# Reading a nanobody interface on an ABC transporter protein

The starting design is a 125-residue nanobody (VHH) with no reliably predicted way of sitting on its target, a bacterial ABC transporter domain-containing protein.

Target sequence: MLKIKEVHAGYGRLKILRGINLNVSQGTIVALLGGNGTGKSTLLKTISGLLPVMEGSIEFDKKVITDSKPHHIVRSGLVQVTQSKEAYPAMTVEENLMLGAFTRSDKAEIKYDLEGVYSFFPALKDRRNMLSGTLSGGEVQMLVTGRGLMAKPKMLMLDEPSAALAPKVVLQIFANIYKISQTGVTILVVEQNVRMALLLAQYAYIIRDGRIMIEGKSEELINDPAIKEFFLGGTVADTSKELNA

Starting nanobody: EVQLVESGGGLVQPGGSLRLSCAASGFKLIFFSLSWVRQAPGKGLEWIGRIAIFEEENYNPSLKSLVTISRDNSKNTLYLQMNSLRAEDTATYYCAKDKPFAVPFSPGLEGLDYWGQGTTVTVSS

Co-folded model of the target and the binder:
């Protein structure tokens, strides 16, 4: 569904992505793992048309989208959910969700999809008339994810959905993402939370210094001593302490 | 393809113990609430209990002292431990998972969308 071939990107003369190759199969969850400054968010921006590609190509749903405008990419069914700070705090929960359907004119289907989002996130339904500025960090993450779903995506990209959340909330967010994928939505999740991301995804890529260093099936990576040693070497934030049991 | 396959049933004497297993495939147990349900011959379905994604366990009050639900996420397997079995515990035992979109939840059978084939337990002398 998504194919990234030899992508280079960055800011001015500063190259952040240095020949990224990454594939996301339809109907799967793929994880991109790495610490701060490794290029995870830069890659999402490049896919979303917010940052120009210096070299390489990006294909989505069998069409080249390299350097396409963001609104064309969203209309093709590729939707990015940014980190939770992009909720509109002076708008209600339902008003925020409805913004995700801004490009749609299919009112009956929009209403149906809204009820679907409330089924994924019952806490949002209970608070639908509350201002989003009153929500907890976990509830705001649910909100921005739900807003992304209102665009009726073929593929959803999630930018560190577990960042700065308590472990119990992280488990709930990941369970919600997993359930969304069971409806047939293709997912790319960008994370530092290695063990939880590997439990979630079928396939994973580990990025360091703008390059893919390791890739493989998540079930093979999750217990690989080389993965544990790689993260202990200081390339990625140490999330193993949060998941060690 | 989602599958739930129960095993570990069979003949057991009154007062005995038995552990049932439910092997899941096609989905990750850690991300769902899961239930055990039974049906005695000629009777309706009886909810036994569930384990939530946060490891919280809820049991039918009439069975609470007799059963323990657990899971092993590394084996994607749910368990039902039964102790002090009686003839009235003779039944077909099913495991079941929550609907992807279900609003939780009351204790009981509501919100369950996929069931295994069941495993039969017979308690007799």
């Amino acid at each position: 569904m998504l194919k990234i071939k030899e992508v280079h990107a960055g800011y001015g003369r500063l190259k952040i992505l240095r020949g990224i190759n990454l594939n996301v199969s339809q109907g799967t969850i793929v994880a991109l793992l790495g610490g701060n400054g490794t290029g995870k968010s830069t890659l999402l921006k490049t896919i979303s048309g917010l940052l120009p590609v210096m070299e390489g190509s990006i294909e989505f749903d069998k069409k080249v989208i390299t350097d396409s405008k963001p609104h064309h990419i969203v209309r093709s069914g590729l939707v990015q959910v940014t980190q939770s700070k992009e909720a509109y705090p002076a708008m209600t929960v339902e008003e925020n969700l409805m913004l995700g359907a801004f490009t749609r004119s299919d009112k009956a289907e929009i209403k149906y999809d809204l009820e679907g989002v409330y089924s994924f996130f019952p806490a949002l339904k209970d608070r639908r008339n509350m201002l989003s500025g009153t929500l907890s960090g976990g509830e705001v993450q649910m909100l921005v994810t739900g807003r992304g779903l209102m665009a009726k995506p073929k593929m959803l990209m999630l930018d560190e959905p577990s960042a700065a959340l308590a472990p119990k909330v992280v488990l709930q967010i990941f369970a919600n993402i997993y359930k969304i994928s069971q409806t047939g939505v293709t997912i790319l999740v960008v994370e530092q939370n290695v063990r939880m991301a590997l439990l979630l995804a079928q396939y994973a890529y580990i990025i360091r210094d703008g390059r893919i260093m390791i890739e493989g099936k998540s079930e093979e990576l999750i217990n690989d001593p080389a993965i544990k040693e790689f993260f202990l070497g200081g390339t990625v934030a140490d999330t193993s302490k949060e998941l060690n049991a | 393809e989602v599958q739930l396959v129960e095993s570990g049933g069979g003949l057991v004497q009154p007062g005995g113990s038995l552990r049932l297993s439910c092997a899941a495939s096609g989905f990750k147990l850690i991300f769902f609430s899961l239930s055990w349900v039974r049906q005695a011959p000629g009777k309706g379905l009886e909810w036994i209990g569930r384990i939530a994604i946060f490891e919280e366990e809820n049991y039918n009050p009439s069975l609470k002292s007799l059963v323990t639900i657990s899971r092993d996420n590394s084996k994607n397997t749910l368990y039902l431990q039964m102790n002090s079995l009686r003839a009235e515990d003779t039944a077909t035992y099913y495991c079941a998972k929550d609907k992807p979109f279900a609003v939780p939840f009351s204790p009981g059978l509501e919100g369950l969308d996929y069931w295994g084939q069941g495993t039969t337990v017979t308690v007799s002398s």

All structures and outcomes here are computed predictions, not laboratory measurements. Residues are numbered sequentially along each chain, without an antibody numbering scheme. Mutations fall in the nanobody's binding loops, CDR1, CDR2 and CDR3, and each design is compared with the baseline, the best design so far.

## The CDR1 loop

Is G26E, which puts an acid in place of a CDR1 glycine with no defined partner, worse at binding than the starting design? No, it is predicted to be equivalent. The nanobody still finds no settled position, so there are no contacts to interpret, and G26 stays.

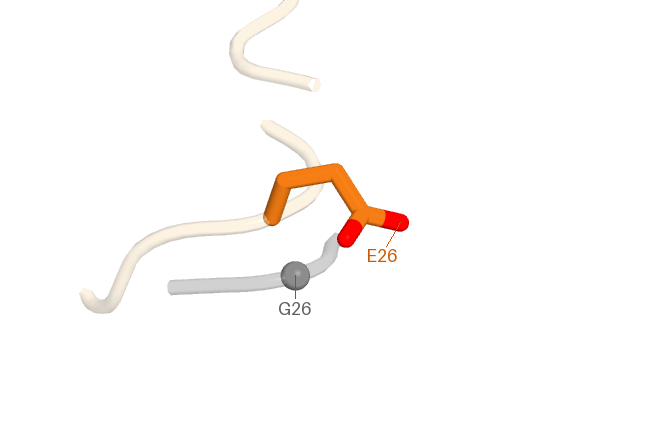
G26E, with no target residue near enough to draw; close-ups show old side chains in gray, new ones in orange and target residues in blue. The close-ups each come from a single predicted structure, whose polar contacts are dashed; the text follows the consensus of the predictions, so the two can differ.

Is I30M, at another CDR1 position without a defined partner, deleterious to binding? No, it is predicted to be advantageous, and it enters the baseline. A pose emerges in which M30 rests against target L199. Methionine is flexible and unbranched, so it may reach this hydrophobic spot more easily than isoleucine.

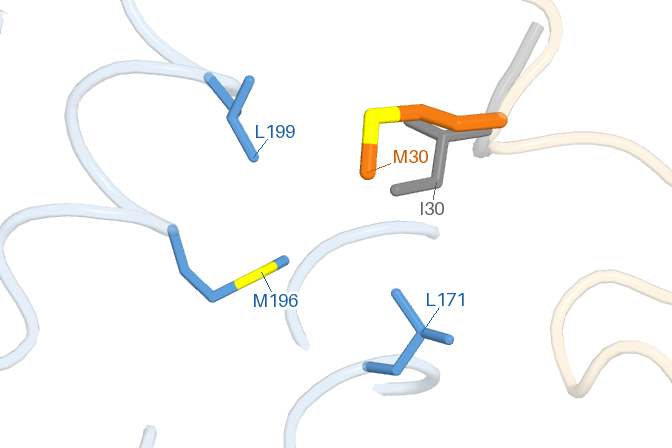
I30M beside target L171, M196 and L199.

## The loops across the target's helices

Binder F54 lies against target K168, L171 and Q172, and binder F101 against target S119 and F120, while binder K99 and F105 have no lasting partners. Do F54D, K99G, F101T and F105D together affect binding? They seem to: predicted binding improves, and all four are carried forward. D54 forms a salt bridge with target K168, and the other three make no stable contact. The charge pair plausibly helps, but its share cannot be separated.

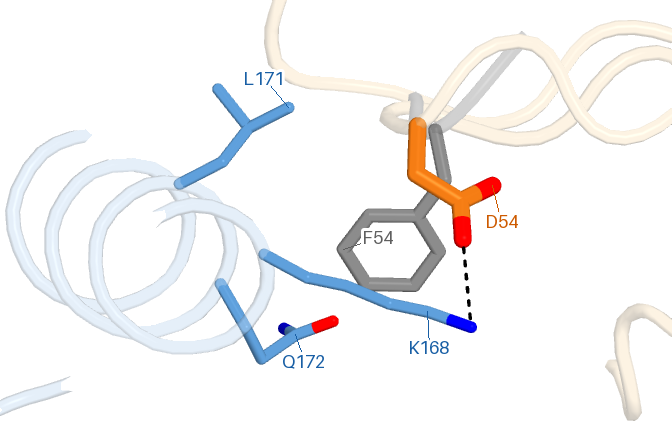
F54D beside target K168, L171 and Q172.

Binder F31 nestles among target F174, A175, Y178 and L200, binder F32 meets target Y178 and K179, and binder I53 meets target L171 and Q172. Could F31I, F32I and I53V, with D54Y at the salt bridge, give a tighter hold? No, the predicted hold is far looser. The pose becomes uncertain, perhaps because three hydrophobic side chains shrink while a charge pair disappears.

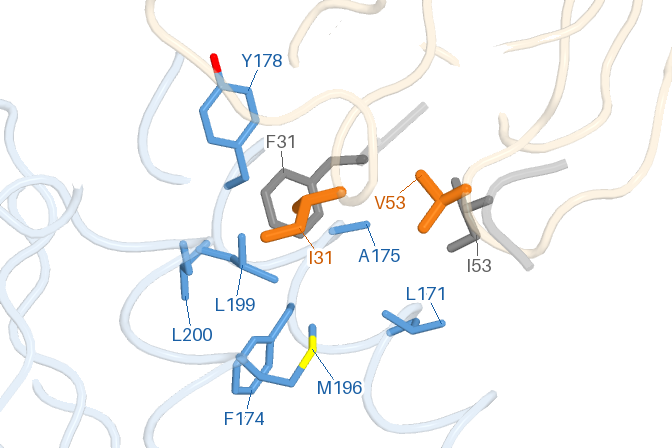
F31I and I53V with target residues including L171, F174, Y178 and L200.

M30I and D54F change the partners of target L199 and K168, while G99K and T101F change residues without steady contacts. Which binds more strongly, this design or the baseline? The baseline is predicted to, by a wide margin. F54 regains its earlier contacts and F101 meets target S119, F120 and K179, but I30 only grazes target L199 and the salt bridge is gone. Added aromatic packing apparently does not make up for the other changes.

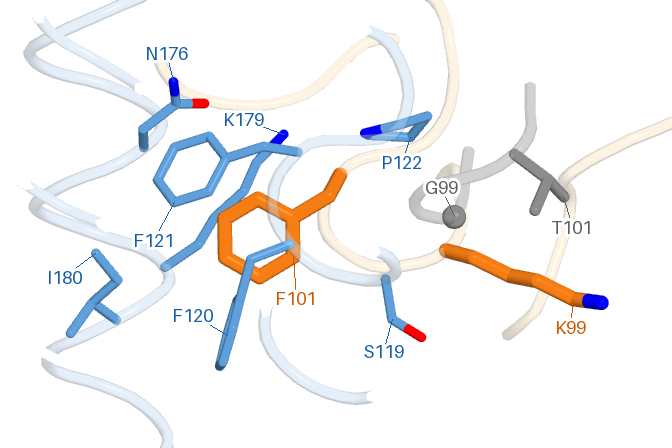
T101F and G99K near target S119, F120 and K179, with the old binder laid onto the new pose.

Binder K28 lies along target Y178, makes a backbone hydrogen bond to it, and also bonds to the backbone of target L199. Is K28Y worse at binding when combined with F31Y in the hydrophobic patch, I53W beside target L171 and Q172, and D54F at the salt bridge? Yes, it is predicted to be far worse. No dependable pose remains. Crowding and lost polar bonds are both plausible causes.

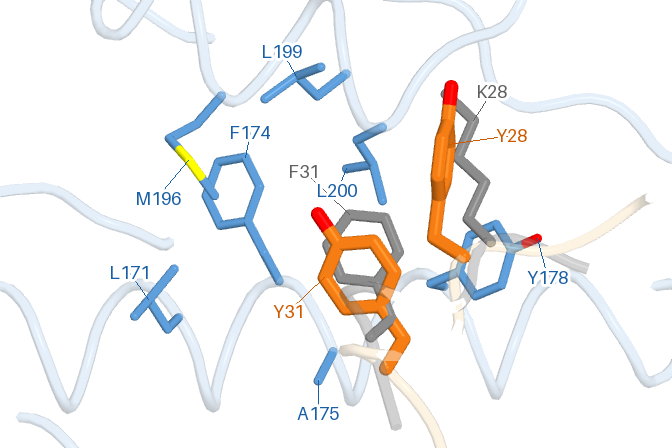
F31Y and K28Y with target residues including F174, Y178, L199 and L200.

Binder F32 contacts target Y178 and K179, binder E56 brushes target K168, binder P100 rests on target S119, and binder S106 has no steady partner. Is the combination F32L, E56D, P100L and S106A deleterious? No, it is predicted to be neutral, and the baseline stays. L32 keeps only target Y178, while D56 and A106 hold nothing. L100 reaches target K179, Q182 and T183, and binder F31 adds target L171, so gains and losses may cancel.

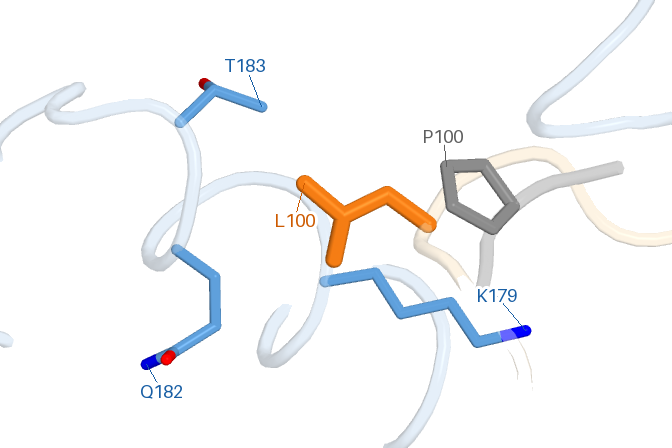
P100L beside target K179, Q182 and T183, with the old binder laid onto the new pose.

## CDR2 and its CDR1 neighbors

Does I53F alone, at the residue facing target L171 and Q172, affect binding? It seems to: predicted binding weakens. F53 touches the same target residues, so the contacts do not explain the loss. A rigid ring may simply fit this surface less well than isoleucine.

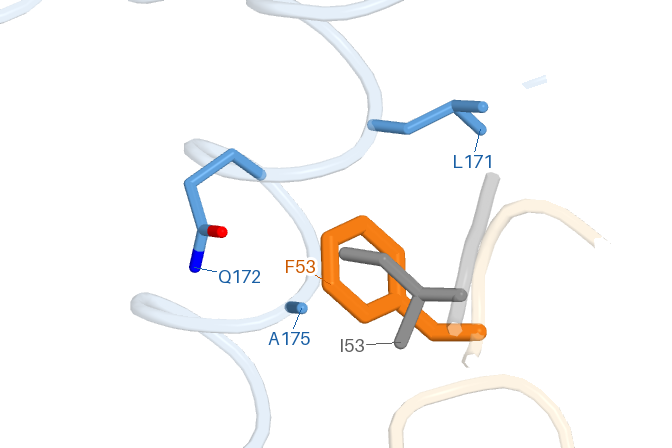
I53F beside target L171, Q172 and A175.

Could M30I and D54F, opposite target L199 and K168, give a tighter hold when joined by E57I and S106G at positions without steady contacts? No, the modelled hold is looser. I30 scarcely reaches target L199, F54 leans on target K168 and Q172 with no charge to offer, and I57 and G106 remain unengaged. M30I and D54F again appear together in a loss, suggesting that at least one is costly.

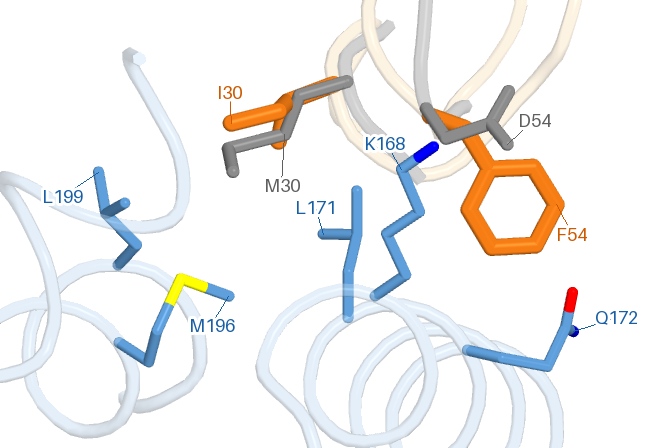
D54F and M30I with target residues including K168, Q172 and L199.

M30V, F32M, I53L and D54E broadly preserve the chemistry facing target L199, Y178/K179, L171/Q172 and K168, respectively. Does this design or the baseline bind more strongly? The baseline is predicted to be stronger. V30 merely brushes target L171, and E54 meets target K168 and L171 without a salt bridge. M32 keeps its partners, L53 shifts to target Q172 and A175, and binder K28 loses its bond to target L199. Binder F31 and P100 gain contacts, but exact length and shape seem to matter more.

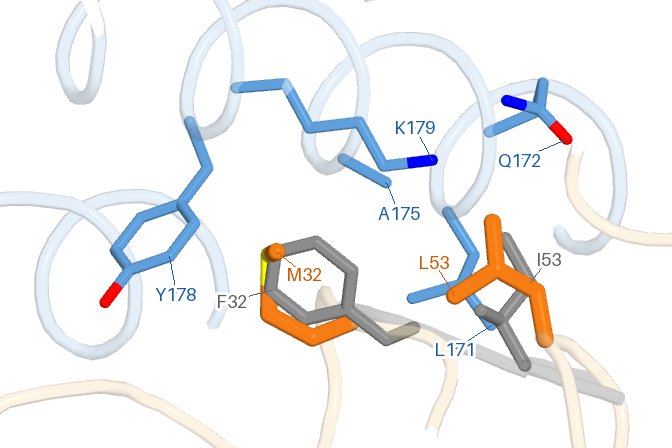
I53L and F32M with target L171, Q172, A175, Y178 and K179.

## CDR3 and the surrounding loops

Is P100L by itself, replacing the proline on target S119, worse at binding than the baseline? No, it is predicted to be better, and it is kept. L100 settles against target K179 and Q182, and binder D98 gains a salt bridge to target K179. Leucine probably covers the carbon stems of these polar side chains, a benefit its earlier companion mutations may have masked.

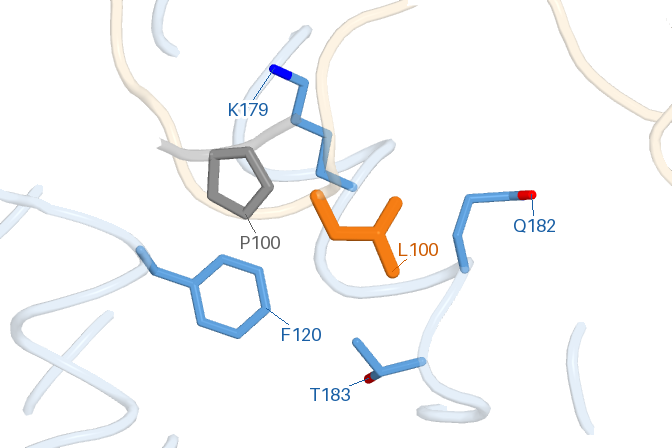
P100L near target K179, Q182 and T183, with the old binder laid onto the new pose.

Is P107V, at a CDR3 proline with no lasting target contact, deleterious? No, it is computed to be neutral, and P107 stays. Valine also makes no steady contact, which likely explains the indifference.

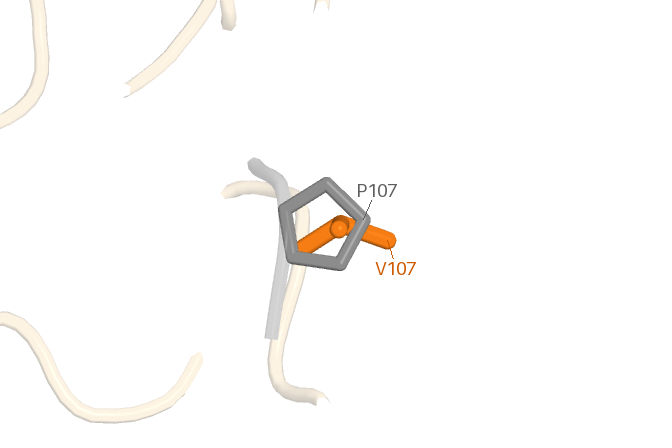
P107V, with no target residue close enough to draw.

Binder F27 skims target Y178 and Q182, and binder K28 bonds to target Y178 and L199. In CDR3, L100 covers target K179 and Q182, and binder T101 now meets target S119. Do F27I, K28I, L100E and T101Y affect binding? They seem to: predicted binding weakens greatly. The nanobody has no clear placement, possibly because it loses both lysine's hydrogen-bonding tip and leucine's nonpolar surface.

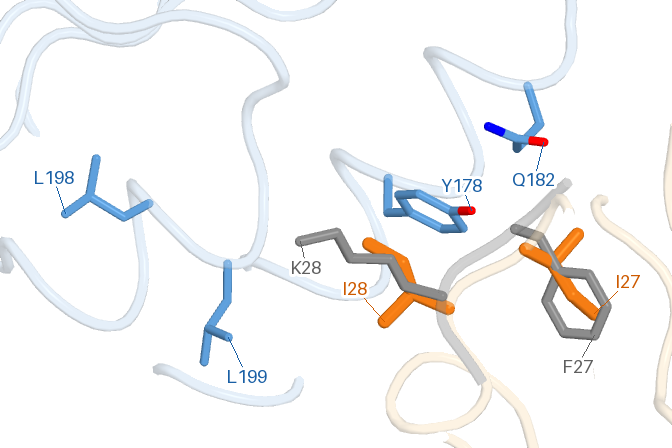
K28I and F27I beside target Y178, Q182, L198 and L199.

Binder F31 sits among target F174, A175, Y178, L199 and L200, and binder L100 on target K179 and Q182. Binder D54 now only grazes target K168 and L171, as binder G99 does target K179. Could F31D, D54Q, G99Y and L100Y tighten the hold? No, the predicted hold is much looser, with no reliable pose. Placing a charge in the hydrophobic patch is a likely cause, although F31D is not tested alone.

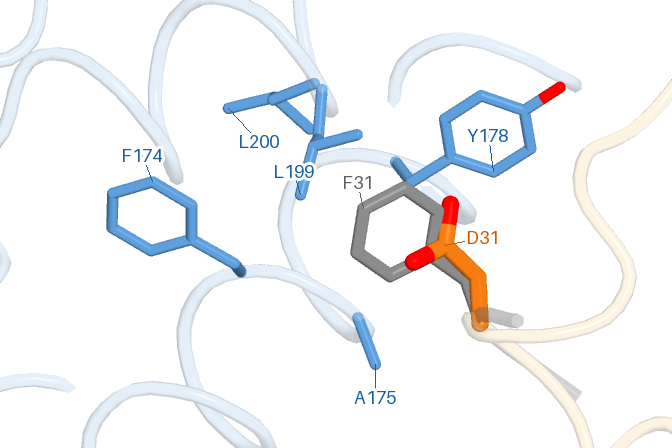
F31D among target F174, A175, Y178, L199 and L200, with the variant laid onto the earlier design's pose.

Which binds more strongly, T101K or the baseline, whose threonine rests on target S119? Neither; they look equivalent in the prediction, and T101 stays. K101 also rests on target S119, and its charge apparently finds nothing to pair with.

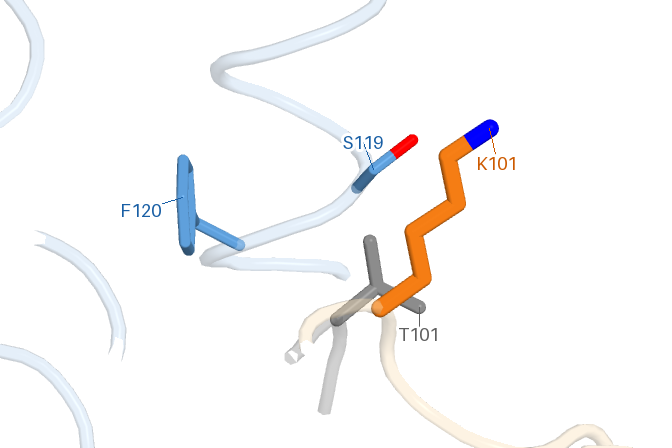
T101K beside target S119 and F120.

Binder M30 contacts target L199, and binder D98 pairs with target K179. Binder D54 lightly touches target K168 and L171, as binder A102 does target S119, F120 and P122. Is a design with M30I, D54W, D98W and A102W worse at binding? Yes, it is predicted to be far worse. W54 lies against target K168, but W98 has no stable partner, I30 and W102 make only glancing contact, and L100 loses target Q182. The bulky rings seem to return little for the lost packing and charge pair.

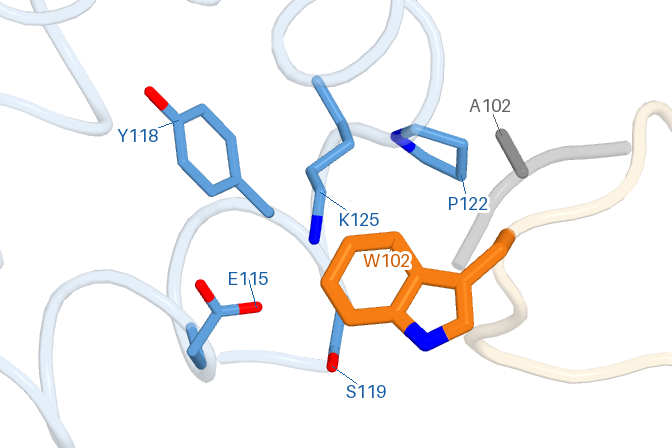
A102W near target Y118, S119 and P122, with the old binder laid onto the new pose.

Are S33G, E55G, E57T and V103P, spread across the loops at positions without steady target contacts, deleterious together? No, they are predicted to be advantageous and become the baseline. None of the new residues engages the target steadily, and binder D98 loses its salt bridge to target K179, so the contacts do not explain the gain. A change in loop shape or overall charge is possible.

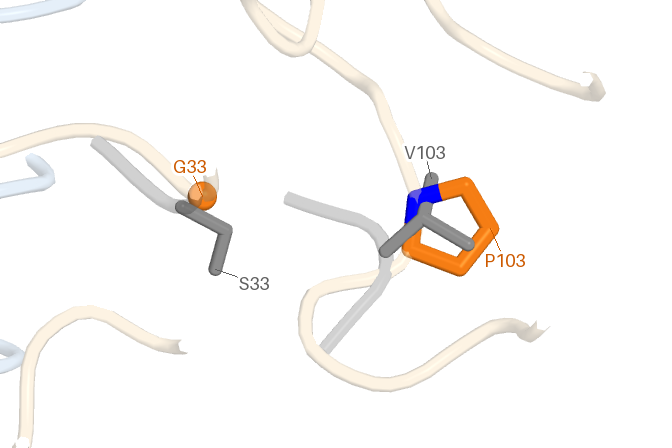
V103P and S33G, with no target residue near enough to draw.

## The whole interface

The best design carries I30M, S33G, F54D, E55G, E57T, K99G, P100L, F101T, V103P and F105D. It is predicted to bind far better than the start, with moderate confidence in the modelled interface.

Final nanobody: EVQLVESGGGLVQPGGSLRLSCAASGFKLMFFGLSWVRQAPGKGLEWIGRIAIDGETNYNPSLKSLVTISRDNSKNTLYLQMNSLRAEDTATYYCAKDGLTAPPDSPGLEGLDYWGQGTTVTVSS

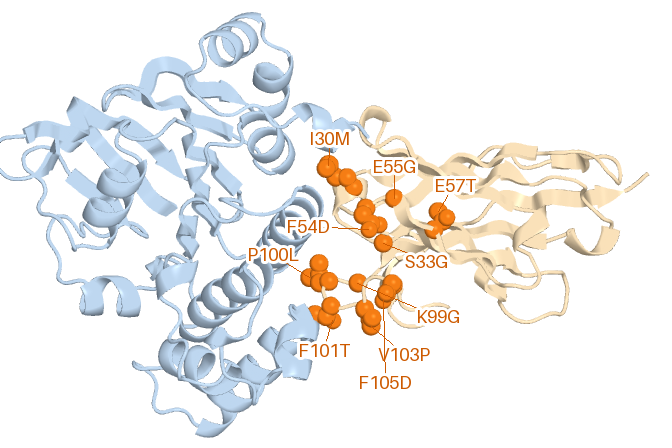
The final complex, with the target pale blue, the binder pale orange and side chains that differ from the start as orange spheres.

The predictions favor a binder that covers the target's hydrophobic helical surface and adds polar bonds around it. In CDR1, that means phenylalanine at 31 against target F174, A175, Y178 and L200, methionine at 30 reaching target L199, and lysine at 28 bonding to target Y178 and L199. Binder F32 covers target Y178 and K179, though leucine is tolerated there in one combination.

In CDR2, they favor isoleucine at 53 against target L171 and Q172, and a short acid at 54 for target K168. In CDR3, they favor leucine at 100 across target K179 and Q182, while position 101 accepts threonine or lysine beside target S119. Single mutations support the preferences for binder M30, I53 and L100, whereas those at 28, 31, 32 and 54 are inferred from contacts and combined changes.

The predictions argue against a ring at 53 and, less directly, against β-branched residues at 30, aromatics at 54, acids at 31 or 100, and replacing binder K28 or F31.